# Side-chain swaps in an antibody Fv against HPr

The target is the bacterial phosphocarrier protein HPr: MIKQEITVSNQYGIHARPAALIAKTAGKFVADVWLEKDGVTVNAKSILNVMTLAADHGEKIRIGAQGDGEKQAVDELVLLFDSGFNENSPQKEQK

The starting binder is an antibody Fv: VH: EVQLVESGAEVKKPGSSVKVSCKASGYTFNKYMMHWVRQAPGQGLEWMGGIIILLDKTYYAQKFQGRVTITADESTSTAYMELSSLRSEDTAVYYCARPEDEEVIGLGVWGQGTTVTVSS VL: QSALTQPASVSGSLGQSVTISCTGTSSDVEDMLGISWYQQHPGKAPNLMIYETTRISGVSNRFSGSKSGNTASLTISGLQAEDEADYYCSSFTIDLIVVFGGGTKLTVL

In silico complex, binder last:
Amino acid sequence: MIKQEITVSNQYGIHARPAALIAKTAGKFVADVWLEKDGVTVNAKSILNVMTLAADHGEKIRIGAQGDGEKQAVDELVLLFDSGFNENSPQKEQK
Amino acid sequence: EVQLVESGAEVKKPGSSVKVSCKASGYTFNKYMMHWVRQAPGQGLEWMGGIIILLDKTYYAQKFQGRVTITADESTSTAYMELSSLRSEDTAVYYCARPEDEEVIGLGVWGQGTTVTVSS
Amino acid sequence: QSALTQPASVSGSLGQSVTISCTGTSSDVEDMLGISWYQQHPGKAPNLMIYETTRISGVSNRFSGSKSGNTASLTISGLQAEDEADYYCSSFTIDLIVVFGGGTKLTVL
């Protein structure tokens, strides 16, 4: 089991597009993969679950994984969060 | 048993509206997005829109933006699709559908379909 | 265009194999996110067969899915008469819009 804390760096936080990218990345791995915020745990492979975490810019969350591929799953998700989900699109027009 | 049961067939005049219901049973209603897909006679499947019930957030295909309204009533476990300004080309079977499960988001559970006929 | 392109029809003889392609022609669908395959018999609702490359529970192992680049494929081996149906692919855009392919009519000869 591996856990790592990260800070949400993209301006509009975890909306539909970041949630889809998280679920796509997590879904590549056999391991269980989850996100934690404020005592709430959500399945990182479920777009809807991830969206319910409601993580905003500047908030800290924890990425956890357990099972086959757990280290790579955490590493790839950390890179995804650190990239700000490669968002050059103006998310404010969709709020 | 997981089921989606749609309202009965409707015959409508051009310019009117139709509201199709989809009653869910056998699972936690707000756990899944609800989708609406239609199929005109002899034609393919056409996604109209959907709702993330827990968040009350809707998504619409561009073709239907402005004419379709998707809603859900959690107290009755029922989703609704209303299509306004009906035309003859809106004659179709209208399906509600939900994802197979939490991670498999392909549409695994379908209503029986509601036939809507638009004629003068 | 953000359409998913399928051949209009394919055919095969009993016991043979056929492959149905689904190609994402725009950046909206080229990742084939959540690519799904449906079988539809006349007068029936669609039936989900494959999600990504995984068969749905209860689906015969004669059905298999694959994905390479912007193209997904459904392969049906050991063709049987009941496989004669319409087949659709679908994908999500990153914005959670669902796109269906135009459908493929499979004829079993």
């Amino acid at each position: 089991m591996i856990k790592q804390e990260i800070t949400v760096s993209n301006q509009y936080g975890i909306h539909a597009r970041p949630a889809a990218l998280i679920a796509k990345t997590a879904g590549k791995f056999v391991a269980d993969v989850w996100l934690e915020k404020d005592g709430v745990t959500v399945n990182a492979k479920s777009i809807l679950n991830v969206m319910t975490l409601a993580a905003d810019h500047g908030e800290k969350i924890r990425i956890g994984a357990q099972g086959d591929g757990e280290k790579q799953a955490v590493d790839e998700l950390v890179l995804l969060f650190d990239s700000g989900f490669n968002e050059n699109s103006p998310q404010k027009e969709q709020k | 048993e997981v089921q989606l049961v749609e309202s009965g067939a409707e015959v409508k005049k051009p310019g009117s509206s139709v509201k199709v219901s989809c009653k869910a049973s056998g699972y936690t209603f707000n756990k899944y997005m609800m989708h609406w897909v239609r199929q005109a006679p002899g034609q393919g499947l056409e996604w109209m829109g959907g709702i993330i019930i827990l968040l009350d957030k809707t998504y619409y295909a561009q073709k239907f933006q402005g004419r379709v309204t998707i809603t859900a009533d959690e107290s009755t476990s029922t989703a609704y699709m209303e299509l306004s300004s009906l035309r003859s080309e809106d004659t179709a079977v209208y399906y509600c559908a939900r994802p197979e499960d939490e991670e498999v988001i392909g549409l695994g559970v379908w209503g029986q379909g509601t036939t809507v006929t638009v004629s003068s | 265009q953000s359409a998913l392109t399928q051949p209009a029809s394919v055919s095969g003889s009993l016991g043979q194999s056929v492959t149905i392609s689904c190609t994402g022609t725009s950046s909206d669908v080229e990742d084939m996110l959540g690519i799904s395959w449906y079988q539809q018999h006349p007068g029936k609702a669609p039936n989900l067969m494959i999600y990504e490359t995984t068969r749905i529970s209860g689906v015969s192992n004669r059905f298999s899915g694959s994905k390479s680049g912007n193209t997904a494929s459904l392969t049906i081996s050991g063709l049987q008469a009941e496989d004669e149906a319409d087949y659709y692919c679908s994908s999500f855009t990153i914005d959670l819009i669902v796109v269906f392919g135009g459908g493929t009519k499979l004829t079993v000869l």

The site on HPr includes two helical stretches, one from Ala16 to Lys24 and one carrying Ile47, Leu48, Met51 and Thr52, along with strand residue Asn43 and loop residues Lys45 and Ser46. It combines nonpolar side chains with the positive charges of Arg17, Lys24 and Lys45.

Binder residues carry H: for the heavy chain or L: for the light chain, and target residues have no prefix. Numbering runs sequentially along each chain, without an antibody numbering scheme. All structures and binding outcomes here are computed predictions, not measurements.

## H:Glu103Gln

Which way does H:Glu103Gln shift predicted affinity? Downward, by a large margin.

In CDR-H3, H:Glu103 hydrogen-bonds to Asn43 and rests against Lys45. Glutamine, similar in shape but uncharged, keeps the Lys45 contact and loses the hydrogen bond. The pose also shifts: L:Asp31 and L:Leu33 lose their contacts with Lys24, H:Leu55 moves from Met51 to Thr52, and L:Leu96 reaches Met51. The bond to Asn43 may therefore help position the whole Fv.

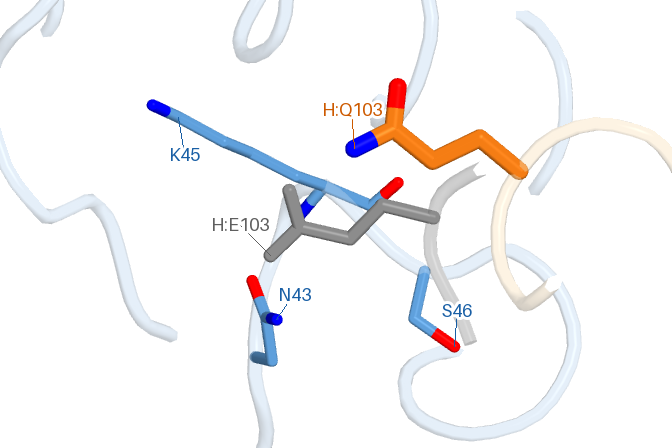
H:Glu103Gln is shown with the old side chain in gray, the new one in orange, and target residues Asn43, Lys45 and Ser46 in blue. Only one of the repeated predictions is pictured each time, with dashes for its possible hydrogen bonds; the discussion ignores those that don't recur across predictions.

## H:Asn30Trp

True or false: H:Asn30Trp boosts predicted affinity. False; it falls sharply.

H:Asn30, in CDR-H1, has no stable contact with HPr, yet with tryptophan the complex cannot be modelled reliably. No lost contact explains this, though the bulky ring may disturb the loop.

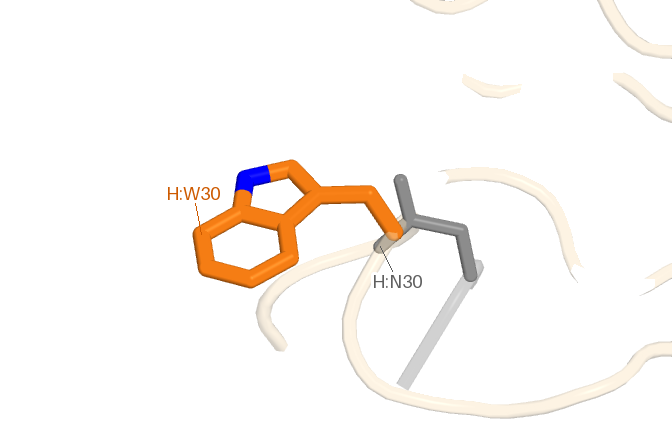
H:Asn30Trp is shown with no target residue near enough to draw.

## H:Glu103Met

Is H:Glu103Met expected to hurt binding? Yes, severely.

Methionine offers a long, flexible side chain but no carboxylate to accept the hydrogen bond from Asn43, and the variant finds no dependable placement on HPr. Nonpolar bulk beside Lys45 is apparently a poor substitute for glutamate's polar tip.

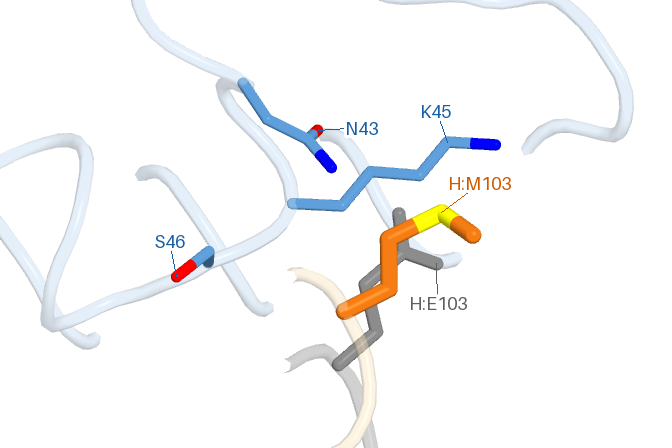
H:Glu103Met appears with target residues Asn43, Lys45 and Ser46.

## H:Ile52Lys

Where does H:Ile52Lys stand in predicted binding against the best design so far? Far behind.

H:Ile52, in CDR-H2, sits against Leu48 and Met51. With lysine there, the binding arrangement becomes uncertain. A likely reason is the cost of burying a charge against two hydrophobic side chains that cannot replace its surrounding water.

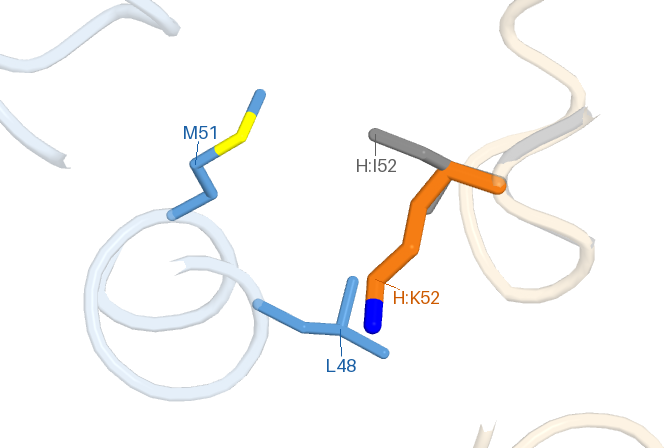
H:Ile52Lys is overlaid on the earlier design's pose, beside target residues Leu48 and Met51.

## H:Lys31Leu

Is H:Lys31Leu predicted to bind worse than the best design so far? Yes, much worse.

H:Lys31, in CDR-H1, only grazes Leu48. Leucine might seem a natural partner for that residue, but the variant yields no trustworthy pose. So faint a contact does not account for the loss.

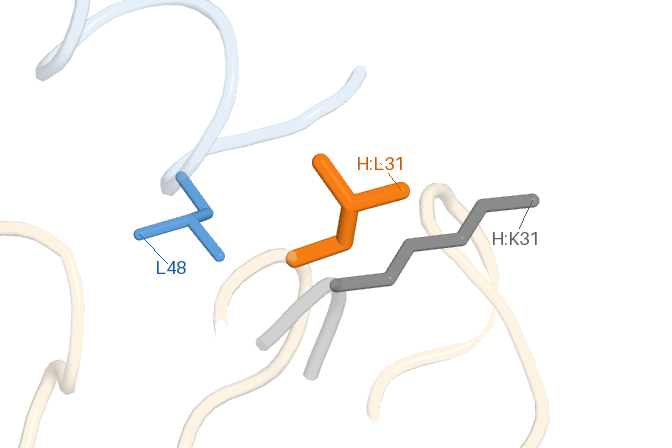
H:Lys31Leu is drawn beside target residue Leu48.

## H:Lys57Ser

In which direction does H:Lys57Ser move computed affinity? Downward.

Neither lysine nor serine at this CDR-H2 position holds a lasting contact with HPr, so the contacts leave the result unexplained.

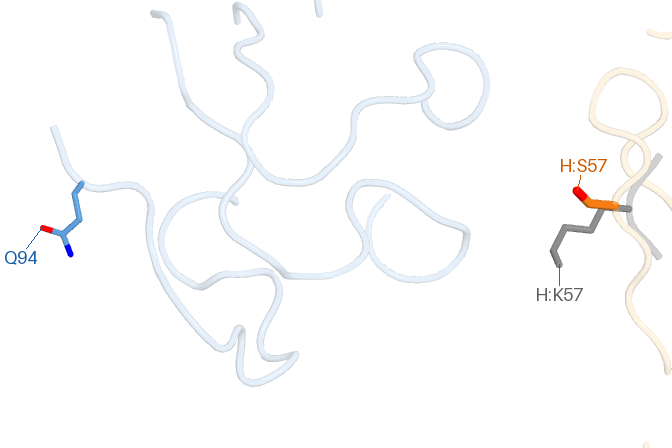
H:Lys57Ser is shown with target residue Gln94.

## L:Asp95Gln

True or false: L:Asp95Gln raises predicted affinity. False; it goes down.

L:Asp95, in CDR-L3, brushes Arg17, whereas glutamine makes no persistent contact. Opposite charges attract even without close packing, so the neutral amide plausibly gives up a useful pull toward the arginine.

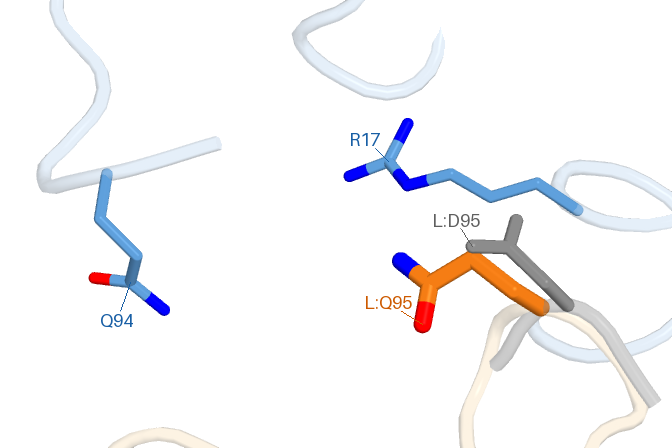
L:Asp95Gln appears with target residues Arg17 and Gln94.

## H:Glu102Tyr

Does H:Glu102Tyr harm modelled binding? Yes, it suffers greatly.

H:Glu102, in CDR-H3, lies against Ser46 and forms a backbone hydrogen bond with it. The tyrosine variant has no reliable pose. Since a backbone bond can in principle survive a swap, the trouble may be the ring's bulk or the missing charge.

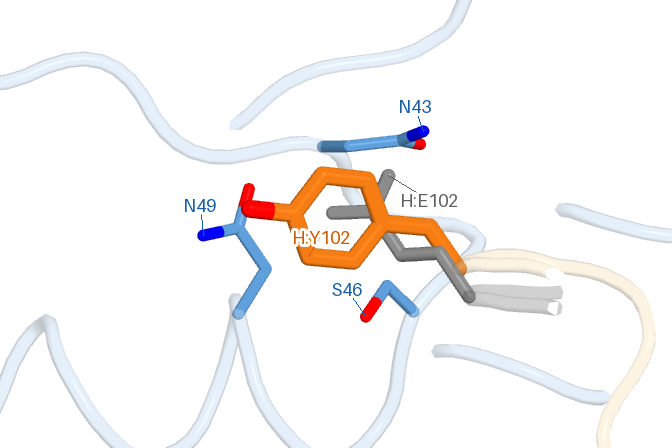
H:Glu102Tyr is drawn with target residues Asn43, Ser46 and Asn49.

## H:Glu103Arg

Where does H:Glu103Arg place relative to the best design so far? Behind it in predicted binding.

Arginine only skims Asn43 and Lys45, losing glutamate's hydrogen bond and packing, while L:Phe92 gains a contact with Ile47. Reversing the charge costs less than either neutral swap, so charge alone cannot explain this position. None of the three replacements shows the bond to Asn43, which suggests that glutamate's particular fit matters.

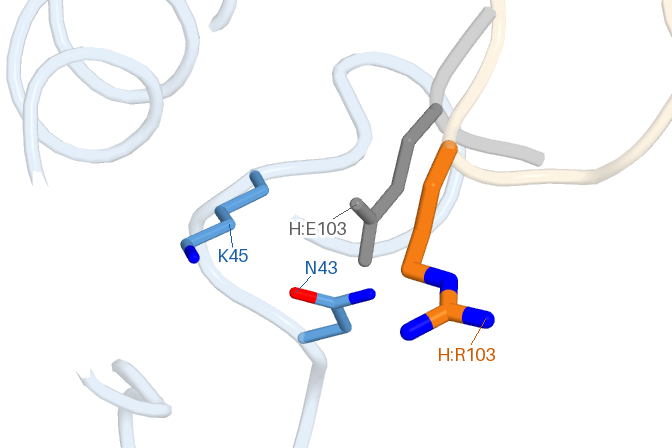
H:Glu103Arg is shown beside target residues Asn43 and Lys45.

## L:Leu33Asn

Is L:Leu33Asn expected to bind less well than the best design so far? Yes, by a wide margin.

L:Leu33, in CDR-L1, leans on Lys24, whose long hydrocarbon stem can serve as a nonpolar surface. Asparagine is polar and probably suits that surface poorly, and no convincing complex emerges.

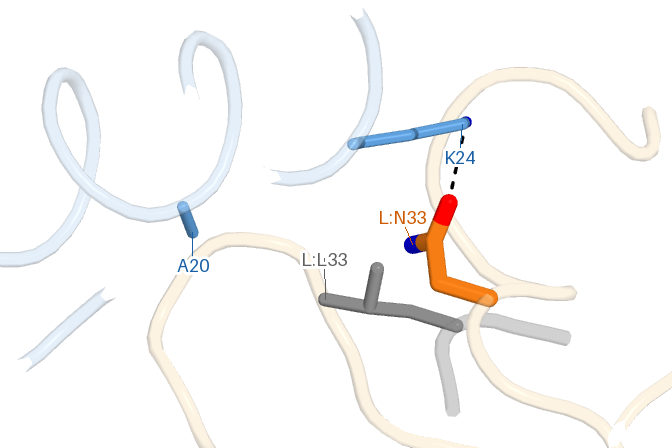
L:Leu33Asn appears beside target residues Ala20 and Lys24.

## H:Lys31Glu

Which way does predicted affinity go with H:Lys31Glu? Steeply downward.

Glutamate grazes Leu48 just as lysine does, and H:Leu54 even gains a contact with Thr52. These contacts do not explain the drop, but an added negative charge evidently need not help against a site with several basic residues. The starting design remains the best so far.

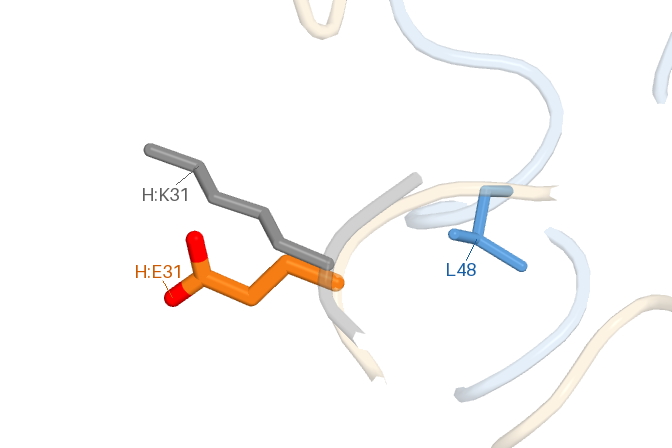
H:Lys31Glu is shown with target residue Leu48.

## L:Ile94Val

True or false: L:Ile94Val increases predicted affinity. True; it rises, and this variant becomes the best design so far.

Valine is one carbon smaller than isoleucine but keeps this CDR-L3 position's contacts with Arg17, Ala20 and Leu21. The changes lie elsewhere. L:Asp31 switches its salt bridge from Lys24 to Arg17, L:Met32 gains a backbone hydrogen bond to Lys24, and L:Leu33 reaches Ala20, while H:Glu102 loses its backbone bond to Ser46. The smaller side chain may let the light chain settle more comfortably against the helix.

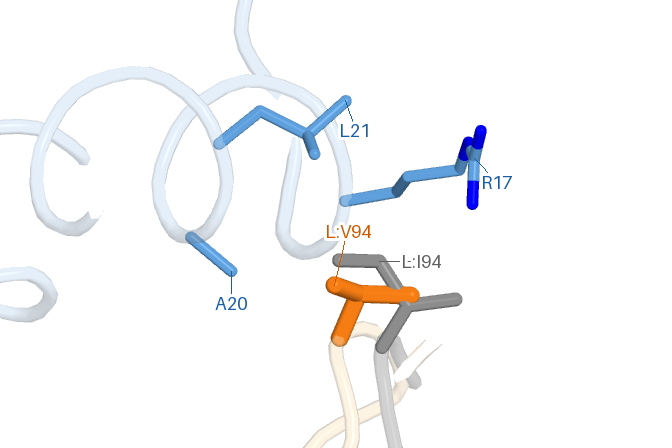
L:Ile94Val is drawn with target residues Arg17, Ala20 and Leu21.

## L:Leu33Ala

With L:Val94 in place, is L:Leu33Ala predicted to hurt binding? Yes, it is.

Leucine now covers both Ala20 and Lys24, whereas alanine's lone methyl group scarcely reaches Lys24. Together with the asparagine result, this suggests that the position needs both reach and nonpolar character. Leucine stays.

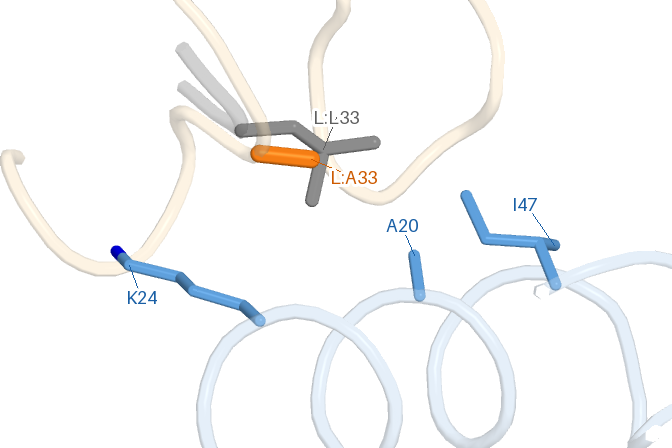
L:Leu33Ala appears with target residues Ala20, Lys24 and Ile47.

## H:Lys31Trp

How does H:Lys31Trp compare with the best design so far? It trails far behind in computed binding.

Tryptophan, like lysine, makes only glancing contact with Leu48, so again the contacts give no explanation. Aliphatic, acidic and aromatic replacements all fare badly, perhaps because lysine's charge or its effect on the loop matters.

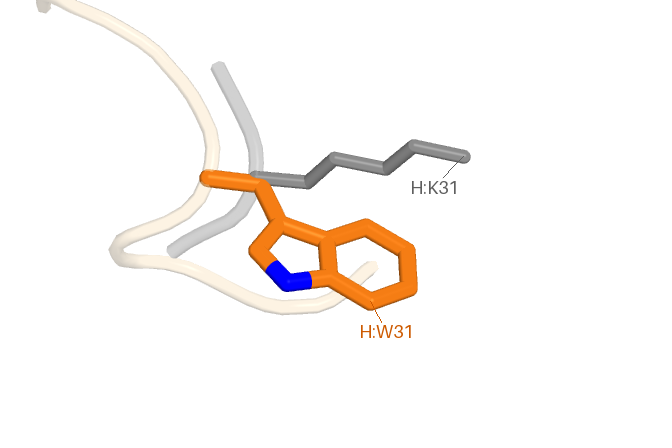
H:Lys31Trp is shown without target residues, as none lies close enough.

## H:Ile105Tyr

Is H:Ile105Tyr predicted to bind worse than the best design so far? No, better, and the swap is carried forward with L:Ile94Val.

Isoleucine at this CDR-H3 position hardly meets Ile47. Tyrosine packs against it and hydrogen-bonds to the target backbone at Lys45 and Ile47. A ring tipped with a hydroxyl seems well suited to a nonpolar side chain flanked by accessible backbone. The gain apparently outweighs three lost contacts: L:Leu33 with Ala20, L:Val94 with Arg17, and L:Leu96 with Ile47.

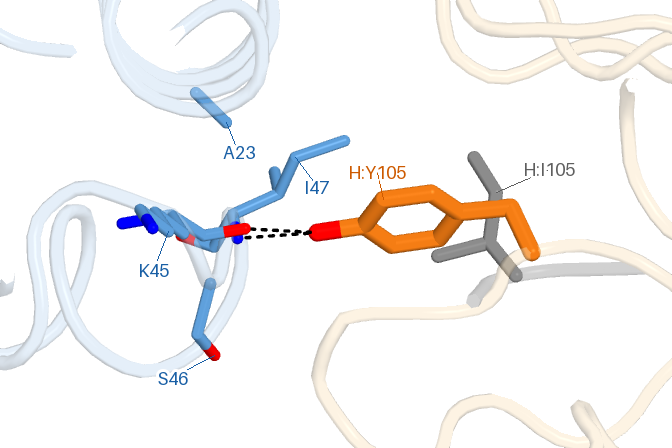
H:Ile105Tyr is drawn with target residues Ala23, Lys45, Ser46 and Ile47.

## H:Leu55Phe

In which direction does H:Leu55Phe shift predicted affinity? Upward, and the swap is kept.

In CDR-H2, leucine contacts Met51, while phenylalanine spans both Met51 and Thr52. The broader ring probably covers this part of the helix more fully. Elsewhere, L:Glu30 gains a backbone hydrogen bond to Lys24 and L:Asp31 loses its salt bridge with Arg17, so the effect may not be wholly local.

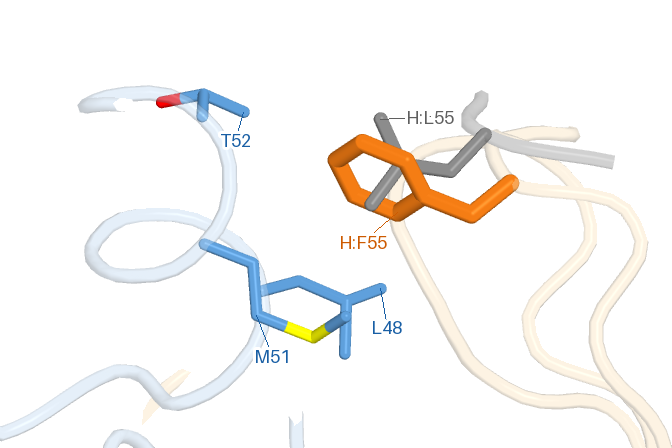
H:Leu55Phe appears with target residues Leu48, Met51 and Thr52.

## H:Leu55Phe + H:Ile105Tyr + L:Ile94Val

The best design overall combines these three swaps. Its interface is modelled with confidence, and it is predicted to bind far better than the start.

Its sequence is: VH: EVQLVESGAEVKKPGSSVKVSCKASGYTFNKYMMHWVRQAPGQGLEWMGGIIILFDKTYYAQKFQGRVTITADESTSTAYMELSSLRSEDTAVYYCARPEDEEVYGLGVWGQGTTVTVSS VL: QSALTQPASVSGSLGQSVTISCTGTSSDVEDMLGISWYQQHPGKAPNLMIYETTRISGVSNRFSGSKSGNTASLTISGLQAEDEADYYCSSFTVDLIVVFGGGTKLTVL

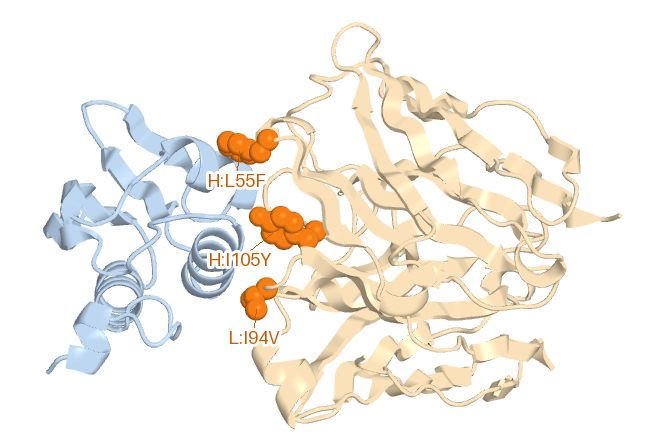
The whole final complex shows the target in pale blue, the binder in pale orange, and the side chains that differ from the start as orange spheres.

## What HPr wants from a binder

The predictions favor nonpolar side chains fitted to both helical stretches. H:Ile52 and an aromatic H:Phe55 cover Leu48, Met51 and Thr52. A compact L:Val94 meets Ala20 and Leu21, L:Leu96 meets Ala16, and L:Phe92 meets Ile47. In the final model, L:Leu33 spans Ala20, Lys24 and Ile47.

They also favor well-placed polar groups around that packing: H:Glu103 bonding to Asn43, H:Tyr105 bonding to the backbone of Lys45 and Ile47 while covering Ile47, and L:Asp95 forming a salt bridge with Arg17. L:Glu30 and L:Met32 add backbone hydrogen bonds to Lys24.

The predictions argue against putting a positive charge at H:52, making L:33 small or polar, and replacing the acids at H:102, H:103 and L:95 with the residues tried here. They also favor keeping H:Asn30, H:Lys31 and H:Lys57, since a residue with little or no target contact is not necessarily free to change.